Q: What surface does this nanobody cover on its target, a low-complexity protein from Desulfobulbaceae bacterium A2?

The target sequence, possibly one domain of that protein: MSGGELKNTVRWLARDCPGCNMELADLRGADLVAADLKGANLRGANLREANLRRAKLQGTNLESAVLEHANLPGADLKGANLRGANLRGANLIRADLTGADLHGADLSGALLEGATGIK

The starting nanobody: EVQLVESGGGLVRAGGSLRLSCAASLRSSDLTIIAMGWFRQDPGKEREFVAAITLRRGSTSYPDSVKGRFTISKDNARNAVYLQMNNLKPEDTAVYYCAVATDYDFNLNPFRYWGQGTQVTVSS

Here is the predicted structure of the unmutated complex.
Amino acid sequence: MSGGELKNTVRWLARDCPGCNMELADLRGADLVAADLKGANLRGANLREANLRRAKLQGTNLESAVLEHANLPGADLKGANLRGANLRGANLIRADLTGADLHGADLSGALLEGATGIK
Amino acid sequence: EVQLVESGGGLVRAGGSLRLSCAASLRSSDLTIIAMGWFRQDPGKEREFVAAITLRRGSTSYPDSVKGRFTISKDNARNAVYLQMNNLKPEDTAVYYCAVATDYDFNLNPFRYWGQGTQVTVSS
């Protein structure tokens, strides 16, 4: 299978994969707008520059995930585990982080206008 | 872990139709099938994606080479999928493989379980 077709198939599946185990997955630049990833395991996944606008990420494990420059406006991150996550430069405008665990997360340069659940 | 039974291949003239079937059975209750699909391979070439369908929402995906000619459908009660192949061309000749993606381990190829393949031959 060609690399382009495999990459498209993996990204297509990730748009509707609640509870799926995607630990360490390479999702750099993926189009995940409005993706359903509730309760998924994305521990250590590489989501650098991924588009997660309005993604459903409630209860998702994003511990140590790379979200640098990821696009997350309006994303639902209620109860997500973001411990140690790299959110440098991420767009979190109007994201809902209520109950999310941000211990050790790096929010340097993140856009946080209208975000909830951040203190 | 997953057994796949494929059927429906054969010889057909160009312009004809075939319908492929694939049924999956799980030996373990710890896995959930999330999608099923079809791939094809000519000798000496890499496997080519043909069609896939998610079992939860029925979303489909096709490459341009088959879009409009091939239709994938599902029967969730049987963990089965079907590939209707219309207006077949000689370049569609290949071994066709059914494949299953489960909710486990996306960090490589999510389609980890494969059938033995069924030959489709399209004569001019």

A: It covers the target's N-terminal helix and nearby loops. Numbering runs sequentially along each chain, without an antibody scheme. Every structure and outcome here is a prediction, with no measurement behind it.

Q: The first step pairs A35P in CDR1 with F111L in CDR3. Ala35 grazes target Leu13, and Phe111 rests on target Thr9. Can I order this without worrying about losing binding?

A: No, predicted binding drops sharply, and no reliable pose emerges. Proline may distort the backbone, but either edit could be responsible.

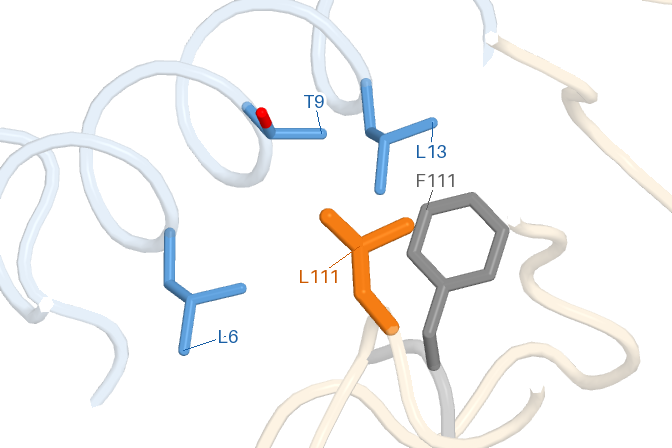
F111L beside target Leu6, Thr9 and Leu13, with the old side chain gray, the new one orange and target residues blue. In every panel, a dashed line is a polar contact in that particular model; some don't hold up in repeat predictions, and the text doesn't count them.

Q: In CDR3, Ala101 brushes target Leu13, and Asn107 skims target Glu23, Leu24 and Ala25. Is A101Y with N107S stronger than the current lead?

A: No, it is predicted to be weaker. Its placement is uncertain; tyrosine may be too bulky, though the edits aren't separated.

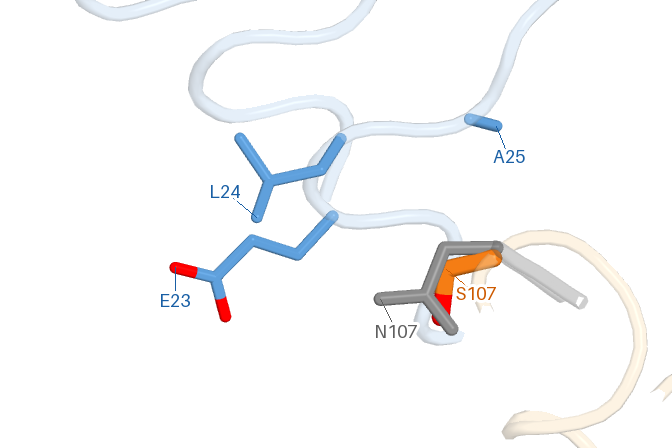
N107S near target Glu23, Leu24 and Ala25.

Q: Arg56 in CDR2 forms salt bridges with target Asp16 and Asp36 and lies against Pro18. Does R56E make the association less stable?

A: Yes, the modelled association is less stable, with no dependable pose. Glutamate probably repels the aspartates that arginine attracts.

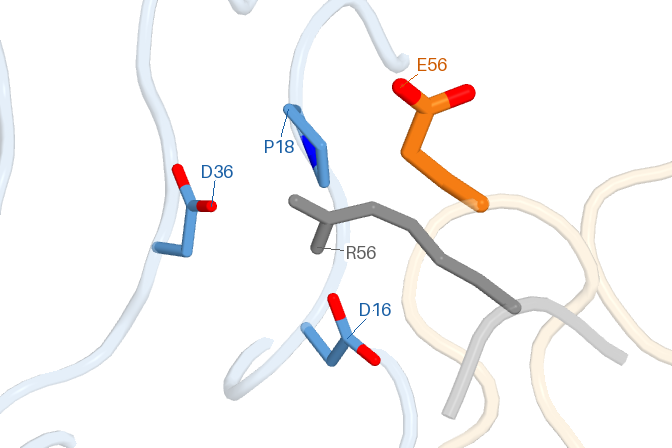
R56E with target Asp16, Pro18 and Asp36.

Q: Its neighbour Arg57 pairs with the same target aspartates. Does R57H help, hurt or stay neutral?

A: It hurts predicted binding and leaves the pose unresolved. Histidine, shorter and mostly uncharged, probably can't maintain those salt bridges.

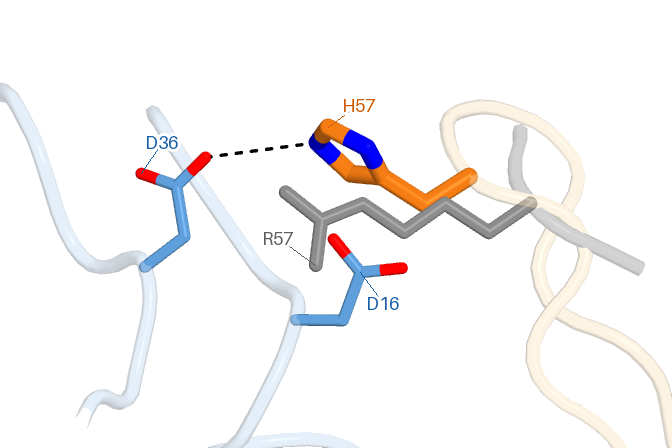
R57H beside target Asp16 and Asp36.

Q: Phe106 in CDR3 nestles among target Leu13, Cys17, Cys20 and Met22, with a backbone hydrogen bond to Asn21. Can I order F106Y without risking binding?

A: No, binding is expected to drop. No clear pose forms, perhaps because the added hydroxyl suits this nonpolar patch poorly.

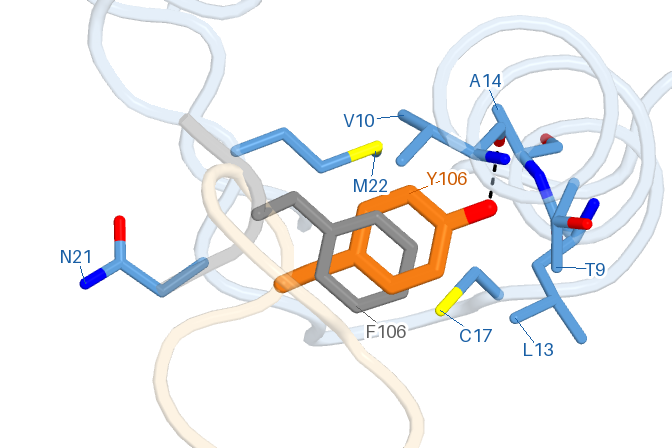
F106Y among target residues including Leu13, Cys17 and Met22.

Q: R56L replaces the arginine bridging the target aspartates, and P110A replaces a CDR3 proline touching target Val10 and Leu13. Is this variant stronger?

A: No, it is computed to be weaker, without a trustworthy pose. Lost charge, lost packing or both could explain it.

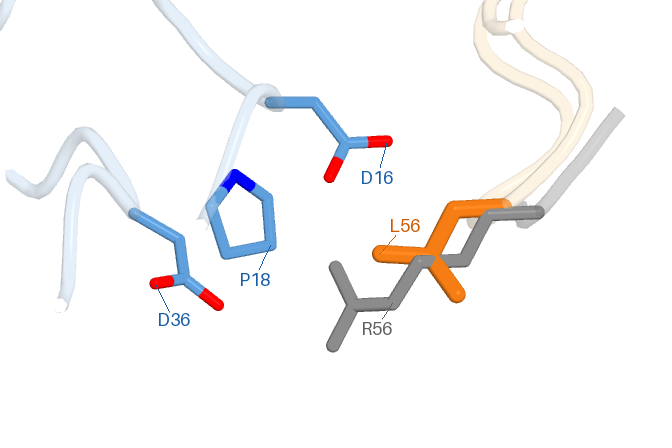
R56L near target Asp16, Pro18 and Asp36.

Q: In CDR2, Arg57 pairs with target Asp16 and Asp36, while Ser61 touches target Trp12. Do R57Y and S61P together destabilize the association?

A: Yes, predicted stability falls, and the binder's position is unclear. Tyrosine removes a charge and proline restricts the backbone; either might matter.

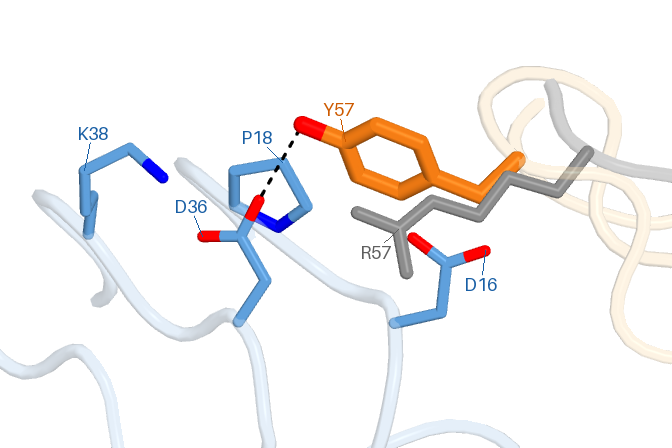
R57Y with target Asp16, Pro18, Asp36 and Lys38.

Q: Ala52 in CDR2 sits against target Trp12. How does A52Y rate?

A: It hurts, according to the prediction, and gives no convincing pose. There is probably too little room for another ring there.

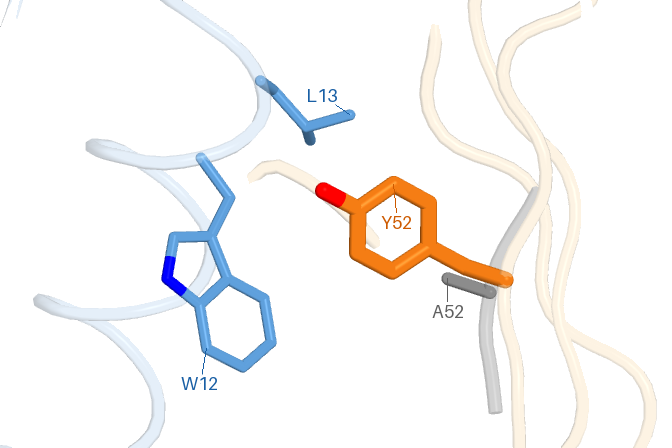
A52Y beside target Trp12 and Leu13.

Q: Asn109 in CDR3 leans on target Leu6. Can I order N109A without losing binding?

A: Yes, binding is expected to hold steady. Alanine makes no lasting target contact, suggesting that the asparagine contributes little. The edit isn't kept.

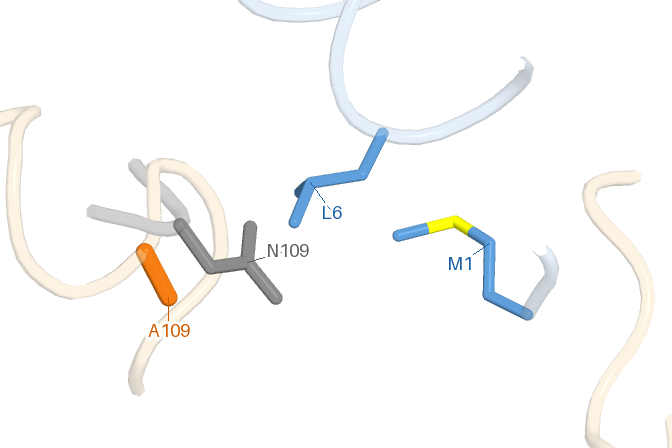
N109A near target Met1 and Leu6.

Q: Ile53 in CDR2 grazes target Trp12, and Phe106 fills the target patch around Leu13 and Met22. Is I53L with F106N a stronger binder?

A: No, it is predicted to be far weaker, with no settled pose. Burying a small polar residue in place of phenylalanine is plausibly costly, although I53L may contribute.

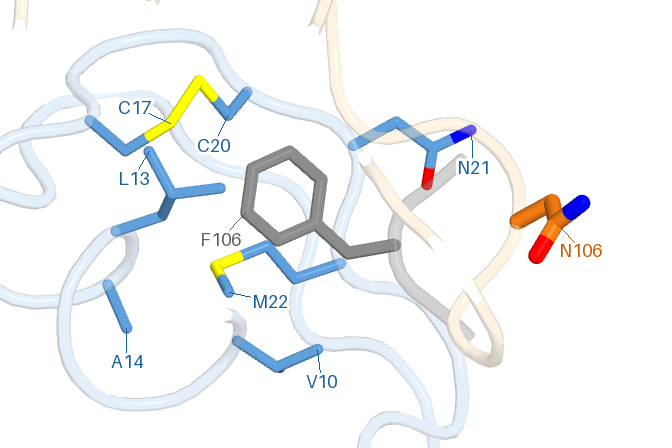
F106N among target residues including Leu13, Cys17, Cys20 and Met22.

Q: Binder Ala52 touches target Trp12, and binder Phe111 touches target Thr9. Does A52P with F111Y make the complex less stable?

A: Yes, it is less stable as modelled, and its geometry is uncertain. Proline may disturb CDR2, but the new hydroxyl could also matter.

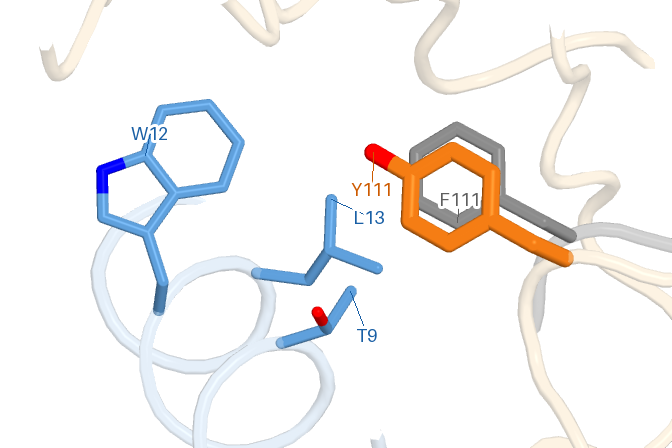
F111Y beside target Thr9, Trp12 and Leu13.

Q: The current lead is still the starting design, with Ser61 against target Trp12. Is S61L helpful, harmful or neutral?

A: It helps predicted binding and becomes the current lead. Leucine reaches both Thr9 and Trp12, probably burying more of the target helix. Binder Ser59 gains a hydrogen bond to Trp12, while Arg57 loses its bridge to target Asp36.

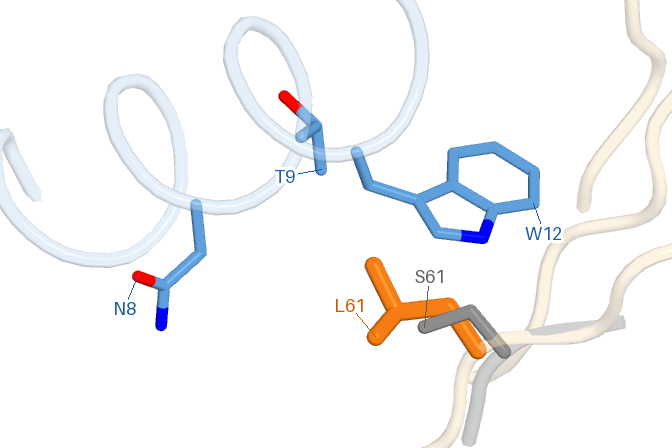
S61L with target Asn8, Thr9 and Trp12.

Q: In this lead, Arg56 still bridges target Asp16 and Asp36. Can I safely order R56L alone?

A: No, expect binding to drop. Leucine only brushes Asp16, so the missing charge is the likely cause. Binder Arg57 gains a backbone hydrogen bond to Asp16, but Ser59 and Asp105 lose their hydrogen bonds to target Trp12 and Asn21, respectively.

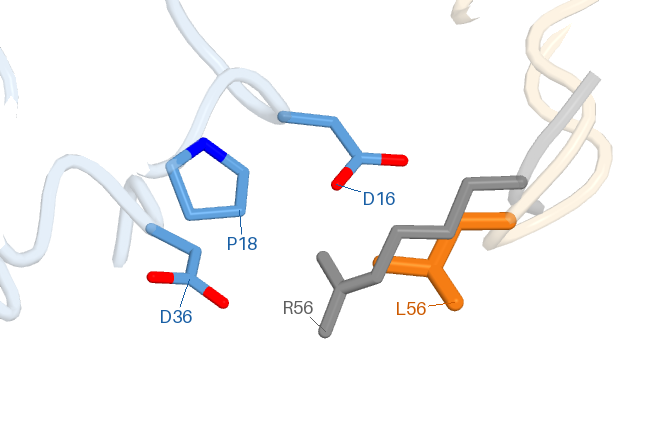
R56L beside target Asp16, Pro18 and Asp36.

Q: Ala35 in CDR1 now rests on target Trp12. Is A35L stronger than the current lead?

A: No, it is predicted to be much weaker and has no credible pose. Together with the earlier variant containing proline, this suggests a tight site suited to alanine.

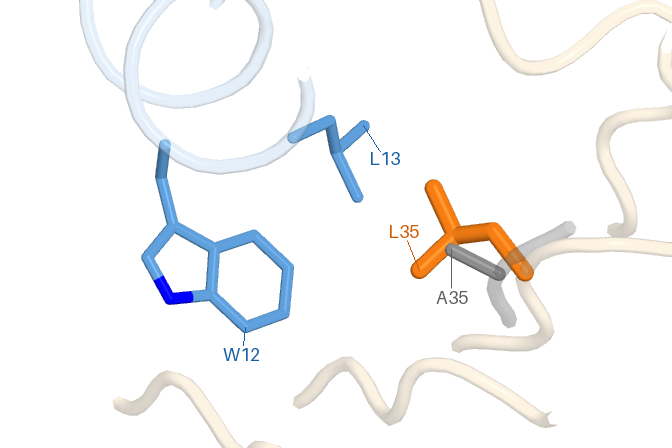
A35L near target Trp12 and Leu13.

Q: Thr32 in CDR1 has no persistent target contact, and Asp105 in CDR3 shares a backbone hydrogen bond with target Asn21. Do T32R and D105Y destabilize the association?

A: No, it is predicted to become more stable, and both edits join the current lead. Arg32 hydrogen-bonds to the backbone of target Pro18, Arg57 regains target Asp36, and Asn107 settles against target Leu24. Tyr105 only grazes Asn21, and both it and Phe106 lose their backbone bonds there. Arginine's reach may help, but neither edit can take sole credit.

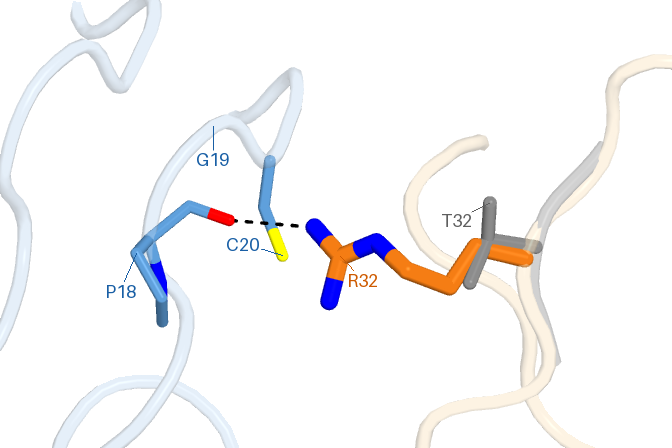
T32R with target Pro18, Gly19 and Cys20.

Q: Arg56 now touches target Pro18 while bridging both aspartates. How does R56Y rate?

A: It hurts computed binding. Tyrosine lies against target Asp16 and Pro18 but forms no salt bridges. Binder Thr54 gains a hydrogen bond to Asp16, while Ser59 loses its bond to target Trp12 and Leu61 leaves target Thr9. Packing apparently can't replace the charge.

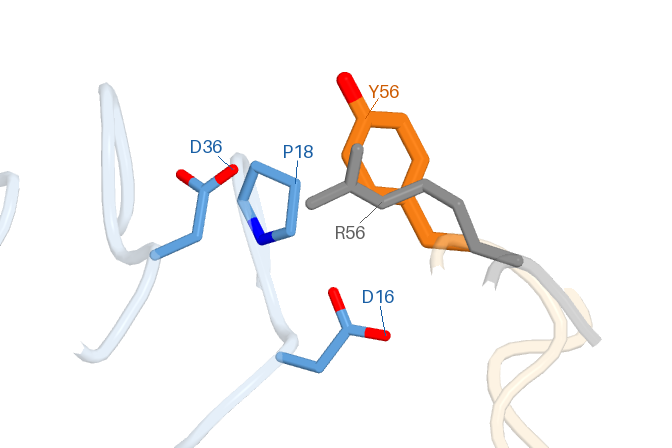
R56Y near target Asp16, Pro18 and Asp36.

Q: Tyr104 in CDR3 lies against target Asn21. Can I order Y104S without worrying about binding?

A: Yes, predicted binding improves greatly, making this the current lead. Serine scarcely reaches Asn21 and no new contacts appear, so the contacts don't explain the gain.

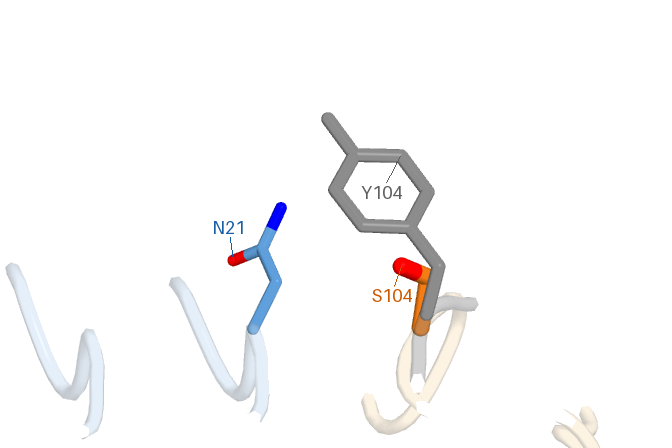
Y104S beside target Asn21.

Q: Leu108 in CDR3 just brushes target Leu6. Is the L108M variant stronger?

A: No, it is predicted to be about equivalent and isn't kept. Methionine also only skims Leu6, suggesting a peripheral position. Target Thr9 gains contact with binder Phe111 and loses it with Phe49 and Leu61.

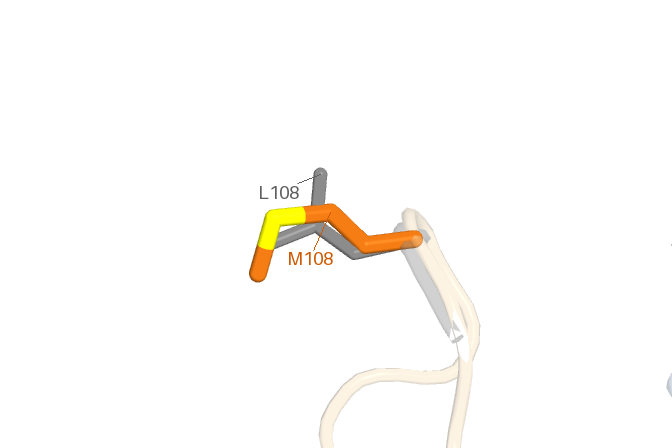
L108M, with no target residue close enough to be drawn.

Q: Which design comes out best overall?

A: The one carrying T32R, S61L, Y104S and D105Y. It is predicted to bind far better than the start, with a confidently modelled interface.

Its sequence: EVQLVESGGGLVRAGGSLRLSCAASLRSSDLRIIAMGWFRQDPGKEREFVAAITLRRGSTLYPDSVKGRFTISKDNARNAVYLQMNNLKPEDTAVYYCAVATDSYFNLNPFRYWGQGTQVTVSS

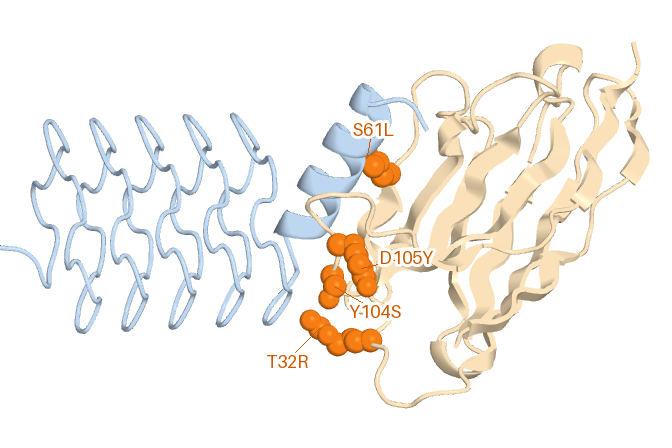
The final complex, with the target pale blue, the binder pale orange and side chains that differ from the start as orange spheres.

Q: What does this target want from a binder?

A: The predictions favor arginines at binder positions 56 and 57, facing the acidic patch of target Asp16 and Asp36. They favor nonpolar packing from Phe106 against target Leu13, Cys17 and Met22, with Pro110 over target Val10 and Leu13. Around target Trp12, they favor small alanines at binder positions 35 and 52 and the larger leucine at 61. Serine is preferred to tyrosine at binder position 104, while Arg32 and Tyr105 are supported only as a pair.

They argue against removing either CDR2 arginine, adding polarity at 106 or adding bulk at 35 or 52. Every variant with a new proline also fares worse, though each carries a second edit. Binder positions 108 and 109 appear tolerant of the edits tried.